Substitutions in an antibody Fv against a DUF3828 domain protein

The target is a DUF3828 domain-containing protein from Asticcacaulis: MALSATAAYAAPKTPEAMIRAFYASYLSIKNETMEFPKPEISLKDLFVPDLYKLYQKGEEERDGDLPLLDWDVFANGQDVLMTEFSLSTEVIDATHQVVTARFKNFDTPMTVHYDFVLTGGKWRVTDVRYPGDEDAPEGFSLRGYLTQPPER

The starting Fv, with each chain numbered sequentially, is: VH: EVQLVESGGGVVQPGGSLRLSCAASGFFLFLFSTSWIRQAPGKGLEWVSGISAFRGRTYYRDSVKGRFTISRDNSRKTLYLQMNSLRAEDTAVYYCARLSGLTLSVYYMDYWGQGTTVTVSS VL: DIVMTQTPLSLPVTPGEPASISCRSNQDLSRRYRRNYLEWYLQKPGQSPRLLIYKVSKRASGVPDRFSGSGAGTDFTLRISRVEAEDVGVYYCMQRRNVRATFGQGTKVDIK

The predicted pose of the binder on its target:
């Protein structure tokens, strides 16, 4: 008599598995997509709490002005059509890893670094970074951007 | 290939309404930001309104805010501009344009329609 | 609102001459981590506008190398090293520090 195993335990997700799950909705966008897909993992579950709060404030509309985050940080663009997606992971130590997403958005190569920390038994993103380029030689840090004083 | 064709222009009295359409082909409208730009007779280009691809956020120049509404219908591949409370100064050729918003530093209008004429006169 | 001011507004030229068009903003077009967002468009007689230059200095596909753009902050320049007859039309700068773009008034380039 064969019994079905209906209960399973889940191991904690690795940083790379979390980023793969996050990008699954982005990768499902095709030319004929009619609505933006819901992510498999929310930003609230992906980010450390203080980065999540900064991000929410950065998305707030400001009386007749654009929010601080007026682009898709994870695609590094205004529009999304991803191809050639890959992930790599650098283990820094027992509580720190960096996951790097590489893809083309339309035809432009993009690189996004996710700095992970292990806190409270769970991996969480503490910063999102872009390498330096011709337009921003110093690169980009999401945490740094969201904690700077207003330029106005 | 990528084409944008405006229609719906005409002659209307001040205070009247018109709805402009922009038929898109060769791309999926939901995936791209788009804008309306106008040009009054003998004058320069003036950005009027835009709608983002990612969140469908709408933006307006101050002089049309509250009177004009940008929208789109992906199944009909059409961008719209509903213009209410029209004024003489709204008289112009209206263009729709697609934006190539790949990154913050590469966000330009790569395809334009041929334009449709709106005349607001008594 | 960001106001873009072009000079000159009219630029009569002889073919083979260089030409220079200035565009000035009332606000610094830099963002905190990004450089200036400034574009140049050409509208030939009877045609829709077309992109010439993006990111201040990058030529769009099919644009001849006699066109060049430069500048930073509030001051930007389009240069044509040798004007040709097909270059007649109205040139516009456009800012995109944010999604609410604004154009300069235009510079009409015409043959003397």

All structures and binding outcomes here are computed predictions rather than measurements.

Trial 1 is heavy-chain L104→R, in CDR-H3, where the leucine packs against target W71. The model predicts improved binding, so this variant becomes the parent. The arginine keeps W71, adds packing on Y130, hydrogen-bonds to N76 and Q78, and forms a salt bridge with D133. Its long stem probably does the leucine's job while its charged tip satisfies polar neighbors, outweighing the loss of hydrogen bonds between heavy-chain S33 and target D79.

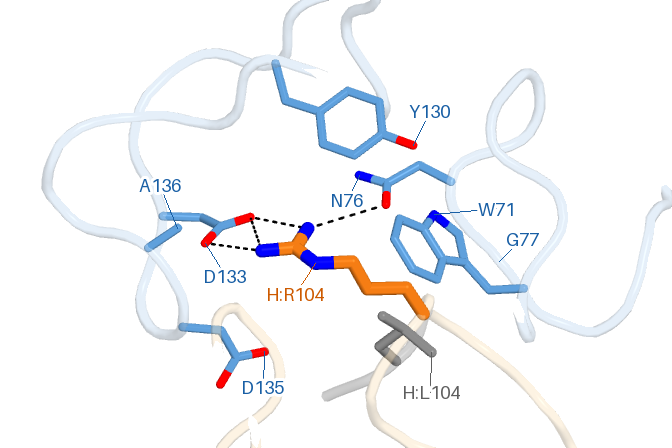
Heavy-chain L104→R near W71, N76, Y130 and D133, with the old side chain gray, the new one orange and target residues blue. Only one of the repeated predictions is pictured each time, with dashes for its possible hydrogen bonds; the text follows the consensus of the predictions, so the two can differ.

Trial 2 combines heavy-chain F28→I + T103→I. F28, in CDR-H1, lies against target N31 and E32, and T103, in CDR-H3, against M110. Applied to the parent, the pair is predicted to strongly disfavor binding. No reliable complex emerges, so neither substitution can be singled out.

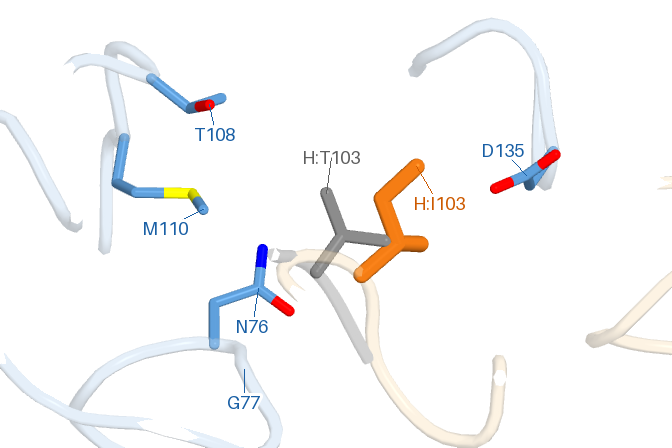
Heavy-chain T103→I near target N76, T108 and M110.

Trial 3 is heavy-chain S105→Y + light-chain R32→I. S105, in CDR-H3, hydrogen-bonds to target D135, while R32, in CDR-L1, contacts Y145, Q148 and E151. Set against the parent, the variant has practically indistinguishable predicted binding and is not kept. The tyrosine packs on D135 and the isoleucine on E151. Both original side chains seem replaceable, although a gain could be masking a loss.

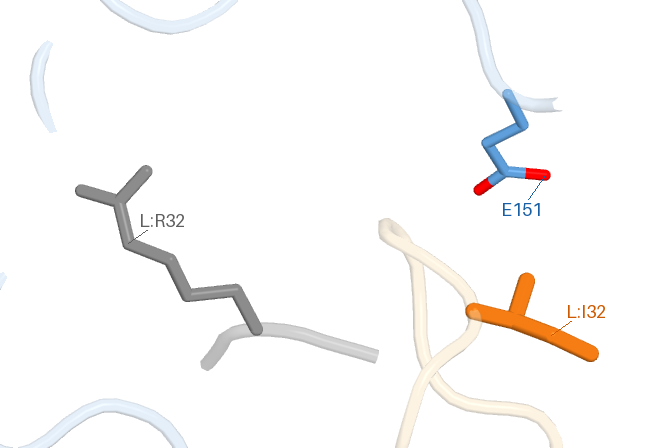
Light-chain R32→I beside target E151, with the old binder overlaid on the new pose.

Trial 4 makes heavy-chain F28→K + T103→R, putting positive charges at the contacts with target N31 and E32 and with M110. The model indicates severely impaired binding. It cannot place the antibody with confidence, and this pair alone does not show which substitution is responsible.

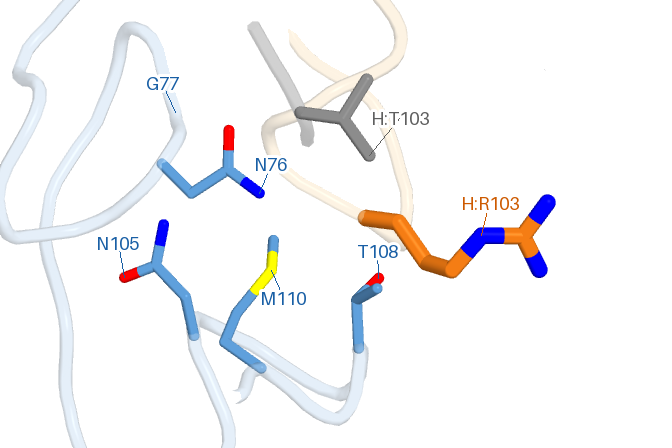
Heavy-chain T103→R near target N105, T108 and M110, with the variant overlaid on the parent's pose.

Trial 5, heavy-chain S105→G, removes the hydroxyl that bonds to target D135. This is predicted to disfavor binding. The glycine makes no lasting contact, and nearby heavy-chain G101 and R104 lose backbone hydrogen bonds to D79 and Q78. Since tyrosine is tolerated here in trial 3, the cost may come from a more flexible loop and the absence of any side chain against D135.

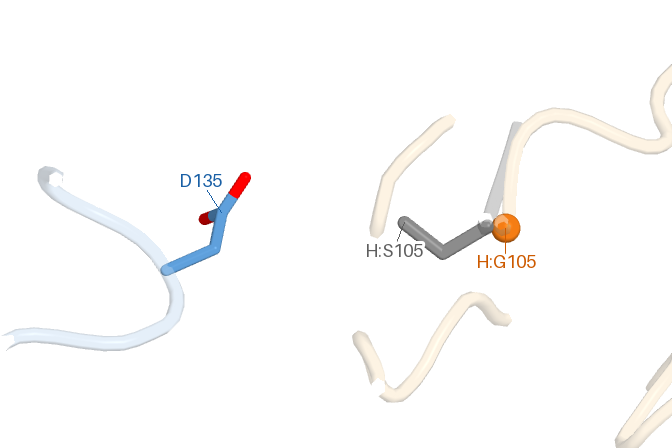
Heavy-chain S105→G beside target D135.

Trial 6 is heavy-chain R104→Y, replacing the arginine that engages target W71, N76, Q78, Y130 and D133. Compared with the parent, predicted binding is far inferior, with no dependable pose. Tyrosine cannot make the D133 salt bridge, which may matter in this parent, but there are no contacts to confirm that.

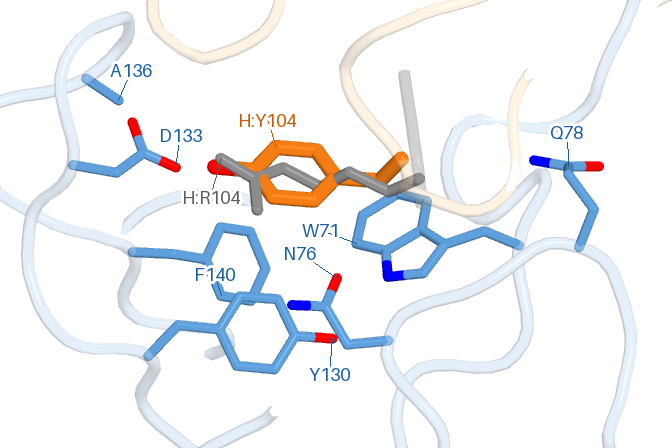
Heavy-chain R104→Y among target W71, N76, Y130 and D133.

Trial 7 is light-chain R34→K in CDR-L1. The arginine pairs with target D70, packs on W71 and hydrogen-bonds to Y145. Modelled binding is essentially unaltered, and the parent stays. Lysine preserves the D70 salt bridge and W71 packing but drops the Y145 bond, suggesting that a long, positive side chain is enough.

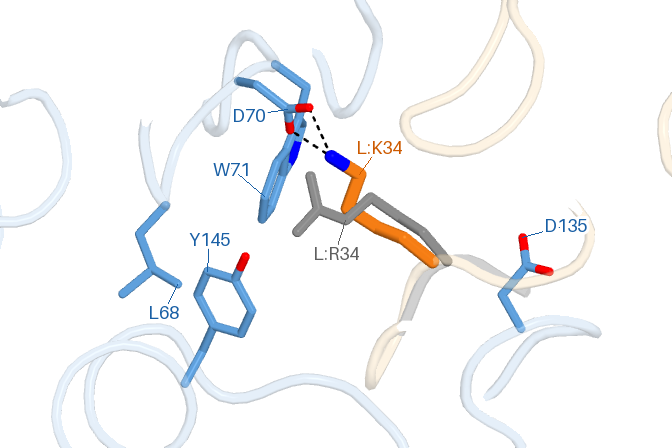
Light-chain R34→K near target D70, W71 and Y145.

Trial 8, heavy-chain R104→D, reverses the charge of the residue paired with target D133. The substitution is predicted to disfavor binding heavily. The aspartate loses the arginine's contacts and sits close to D135, while heavy-chain S105 loses its bond to that residue. Repulsion from this acidic loop is a likely cause, along with a side chain too short to cover W71 and Y130.

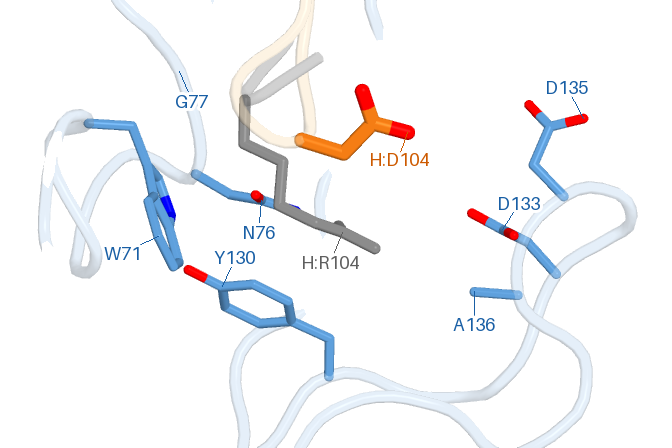
Heavy-chain R104→D near target W71, Y130, D133 and D135.

Trial 9 pairs heavy-chain F28→L + L102→Y. F28 rests on target N31 and E32, whereas L102, in CDR-H3, only grazes N105, T108 and M110. The variant's computed binding falls far below the parent's, and no credible arrangement is found. Losing the ring at 28 or adding one at 102 could each be to blame.

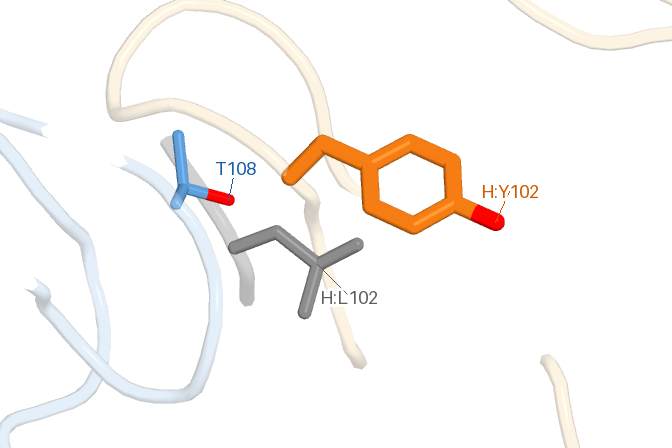
Heavy-chain L102→Y beside target T108.

Trial 10 is heavy-chain L102→F + T103→V, changing the light contact with target N105, T108 and M110 and the firmer one with M110. The prediction is greatly impaired binding. Both new residues merely brush the surface around N76 and M110, and heavy-chain R104 and S105 lose hydrogen bonds to Q78 and D135. Extra bulk at 102 or the missing hydroxyl at 103 may unseat the loop, so added hydrophobicity buys no better packing.

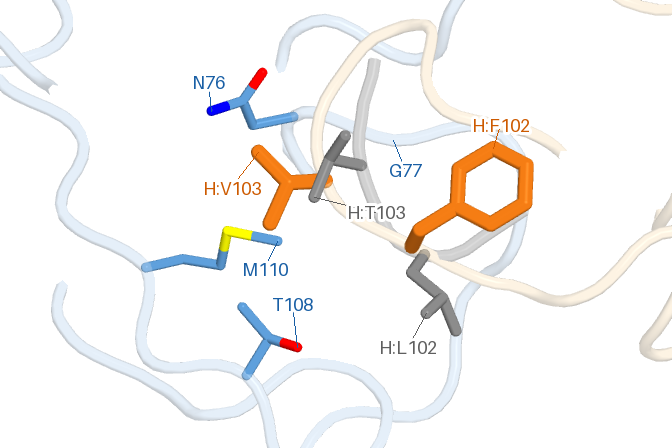
Heavy-chain L102→F + T103→V near target N76, G77, T108 and M110.

Trial 11 makes heavy-chain T103→R alone, at the contact with target M110. It is predicted to strongly disfavor binding, leaving the pose uncertain. This substitution could therefore account for trial 4 without any contribution from position 28. A large, charged side chain plausibly fits badly against the strand bearing M110.

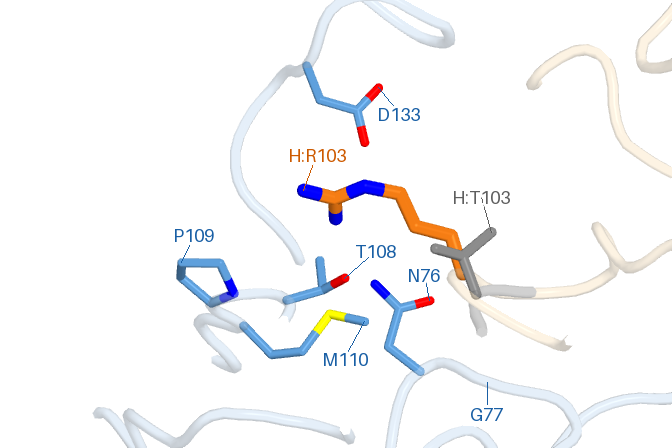
Heavy-chain T103→R near target N76, T108 and M110.

Trial 12 combines heavy-chain F32→S + light-chain R34→P. F32, in CDR-H1, packs on target F106, and R34 contacts D70, W71 and Y145. Against the parent, predicted binding is much weaker, and the model settles on no convincing complex. Serine gives up the aromatic ring, while proline removes the charge and constrains the backbone. Either could be costly.

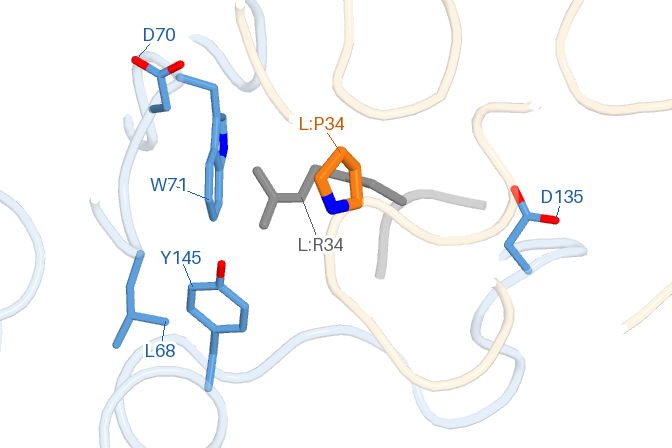
Light-chain R34→P near target D70, W71 and Y145.

Trial 13, heavy-chain R104→S, puts a small polar residue where arginine spans target W71, N76, Q78, Y130 and D133. Modelled binding is impaired, though less than with aspartate. Serine still hydrogen-bonds to N76 but reaches neither the aromatic residues nor D133. Contact with N76 alone appears insufficient.

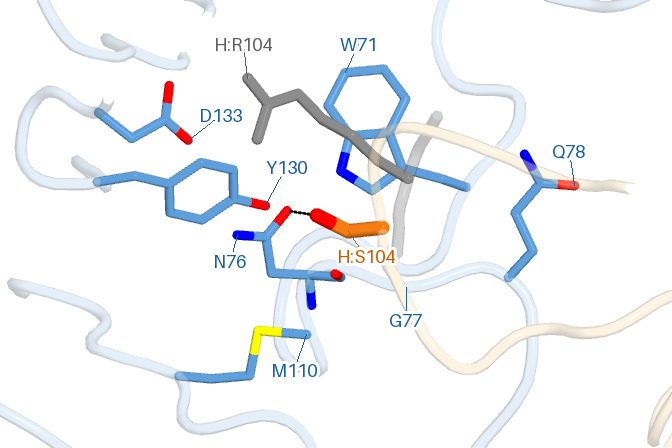
Heavy-chain R104→S near target W71, N76, Y130 and D133.

Trial 14 is heavy-chain S105→R + light-chain R34→T. S105 bonds to target D135, and R34 holds D70, W71 and Y145. Together they are predicted to disfavor binding. R105 forms a salt bridge with D133 and packs on D135, but T34 gives up the old contacts and only skims E151. The new ion pair may fail to repay that loss, though the two effects are not separated.

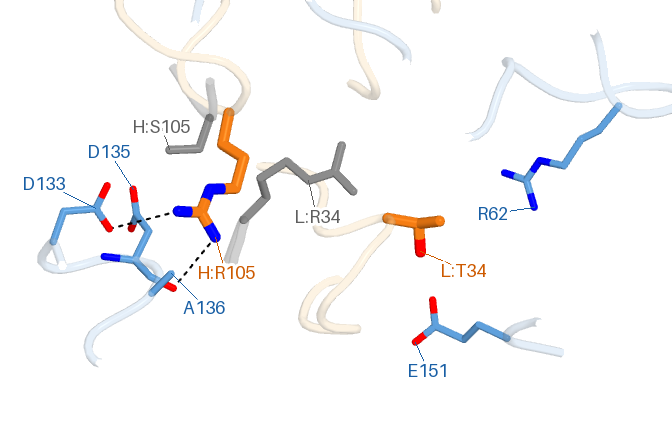
Heavy-chain S105→R + light-chain R34→T near target D133, D135 and E151, with the old binder overlaid on the new pose.

Trial 15 is heavy-chain G101→R + R104→L. G101, in CDR-H3, uses its backbone to hydrogen-bond to target D79, and R104 makes its contacts around W71, N76 and D133. Predicted binding is far inferior to the parent's, with no trustworthy pose. The substitution at 104 undoes trial 1, but the starting design does dock with leucine there, so crowding of the close approach to D79 may add to the damage.

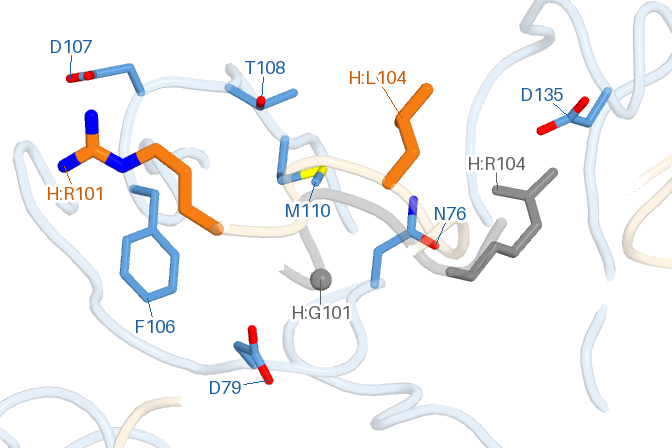
Heavy-chain G101→R + R104→L near target N76, D79 and F106, with the variant overlaid on the parent's pose.

Trial 16 makes heavy-chain S52→I + F54→L in CDR-H2. S52 has no consistent target contact, while F54 packs on I29, F36, D79 and V80. The model predicts greatly improved binding, and this variant becomes the parent. L54 leaves D79 and V80 and lies along I29, T33, M34, E35 and F36. Heavy-chain R55 now packs on F36 and trades its salt bridge with E59 for one with D72. Leucine may fit this partly hydrophobic loop better, and I52, still not touching the target, may shape CDR-H2. The credit belongs to the pair.

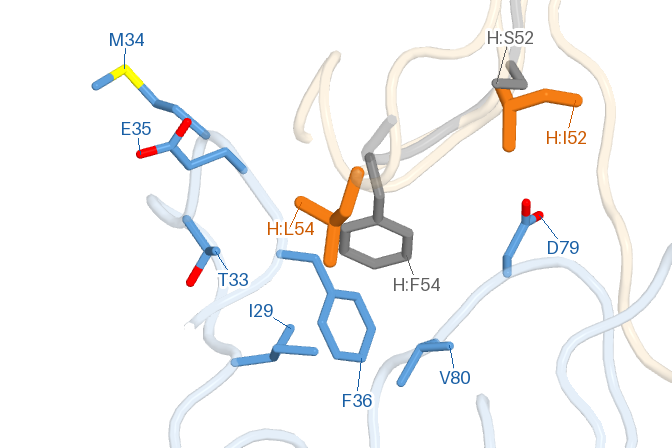
Heavy-chain S52→I + F54→L near target I29, M34, F36 and V80.

Trial 17 applies heavy-chain R104→Y to this parent, where the arginine still contacts target W71, N76, Q78, Y130 and D133. It is predicted to be roughly binding-neutral and is not kept. Tyrosine retains the backbone bond to N76 and packs on N76 and Y130, without the D133 salt bridge. The contrast with trial 6 suggests that the altered CDR-H2 makes the complex less reliant on arginine here.

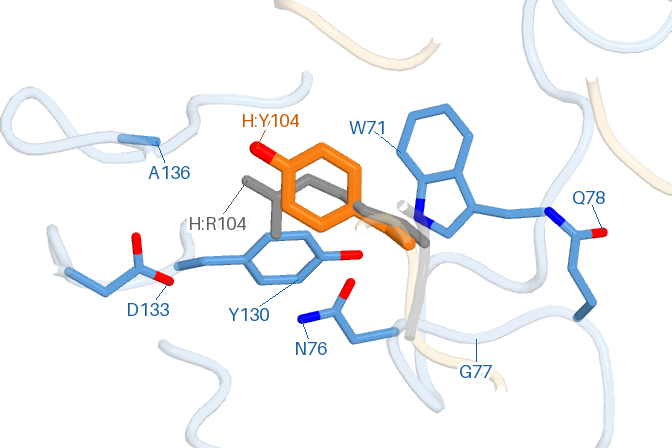
Heavy-chain R104→Y near target W71, N76, Y130 and D133.

The best design overall comes from trial 16 and carries heavy-chain S52→I + F54→L + L104→R. Its modelled interface is confident, and its predicted binding is far better than that of the starting Fv.

Its sequence is: VH: EVQLVESGGGVVQPGGSLRLSCAASGFFLFLFSTSWIRQAPGKGLEWVSGIIALRGRTYYRDSVKGRFTISRDNSRKTLYLQMNSLRAEDTAVYYCARLSGLTRSVYYMDYWGQGTTVTVSS VL: DIVMTQTPLSLPVTPGEPASISCRSNQDLSRRYRRNYLEWYLQKPGQSPRLLIYKVSKRASGVPDRFSGSGAGTDFTLRISRVEAEDVGVYYCMQRRNVRATFGQGTKVDIK

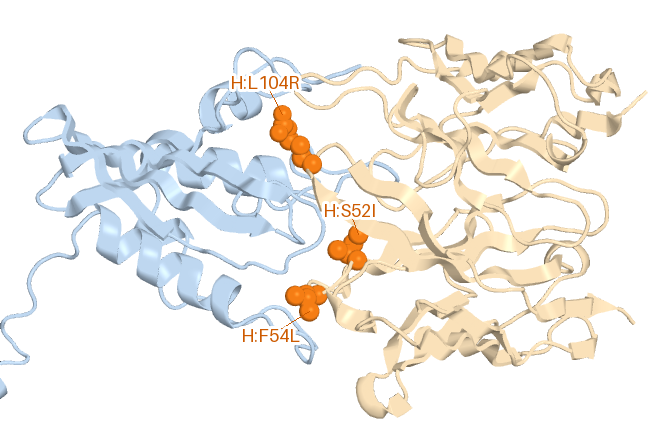
The final complex, with the target pale blue, the binder pale orange and side chains that differ from the start shown as orange spheres.

For this target, the predictions favor a long side chain at heavy-chain 104 that covers Y130 and N76. Arginine, which also reaches W71 and D133, works in both backgrounds, and tyrosine matches it only with the altered CDR-H2. There, the predictions favor isoleucine at 52 together with leucine at 54 against the I29 to F36 loop. They also support keeping heavy-chain G101 close to D79, T103 on M110, a side chain at 105 against D135, and arginine or lysine at light-chain 34 for D70 and W71.

The clearest things to avoid are heavy-chain aspartate or serine at 104, arginine at 103 and glycine at 105. Heavy-chain F28, F32, G101 and L102 are changed only in pairs, all with much poorer predicted binding, so leaving them alone is prudent although their individual importance is unresolved. Positive charge seems to suit the target's acidic loops, but only where it fits without disturbing CDR-H3.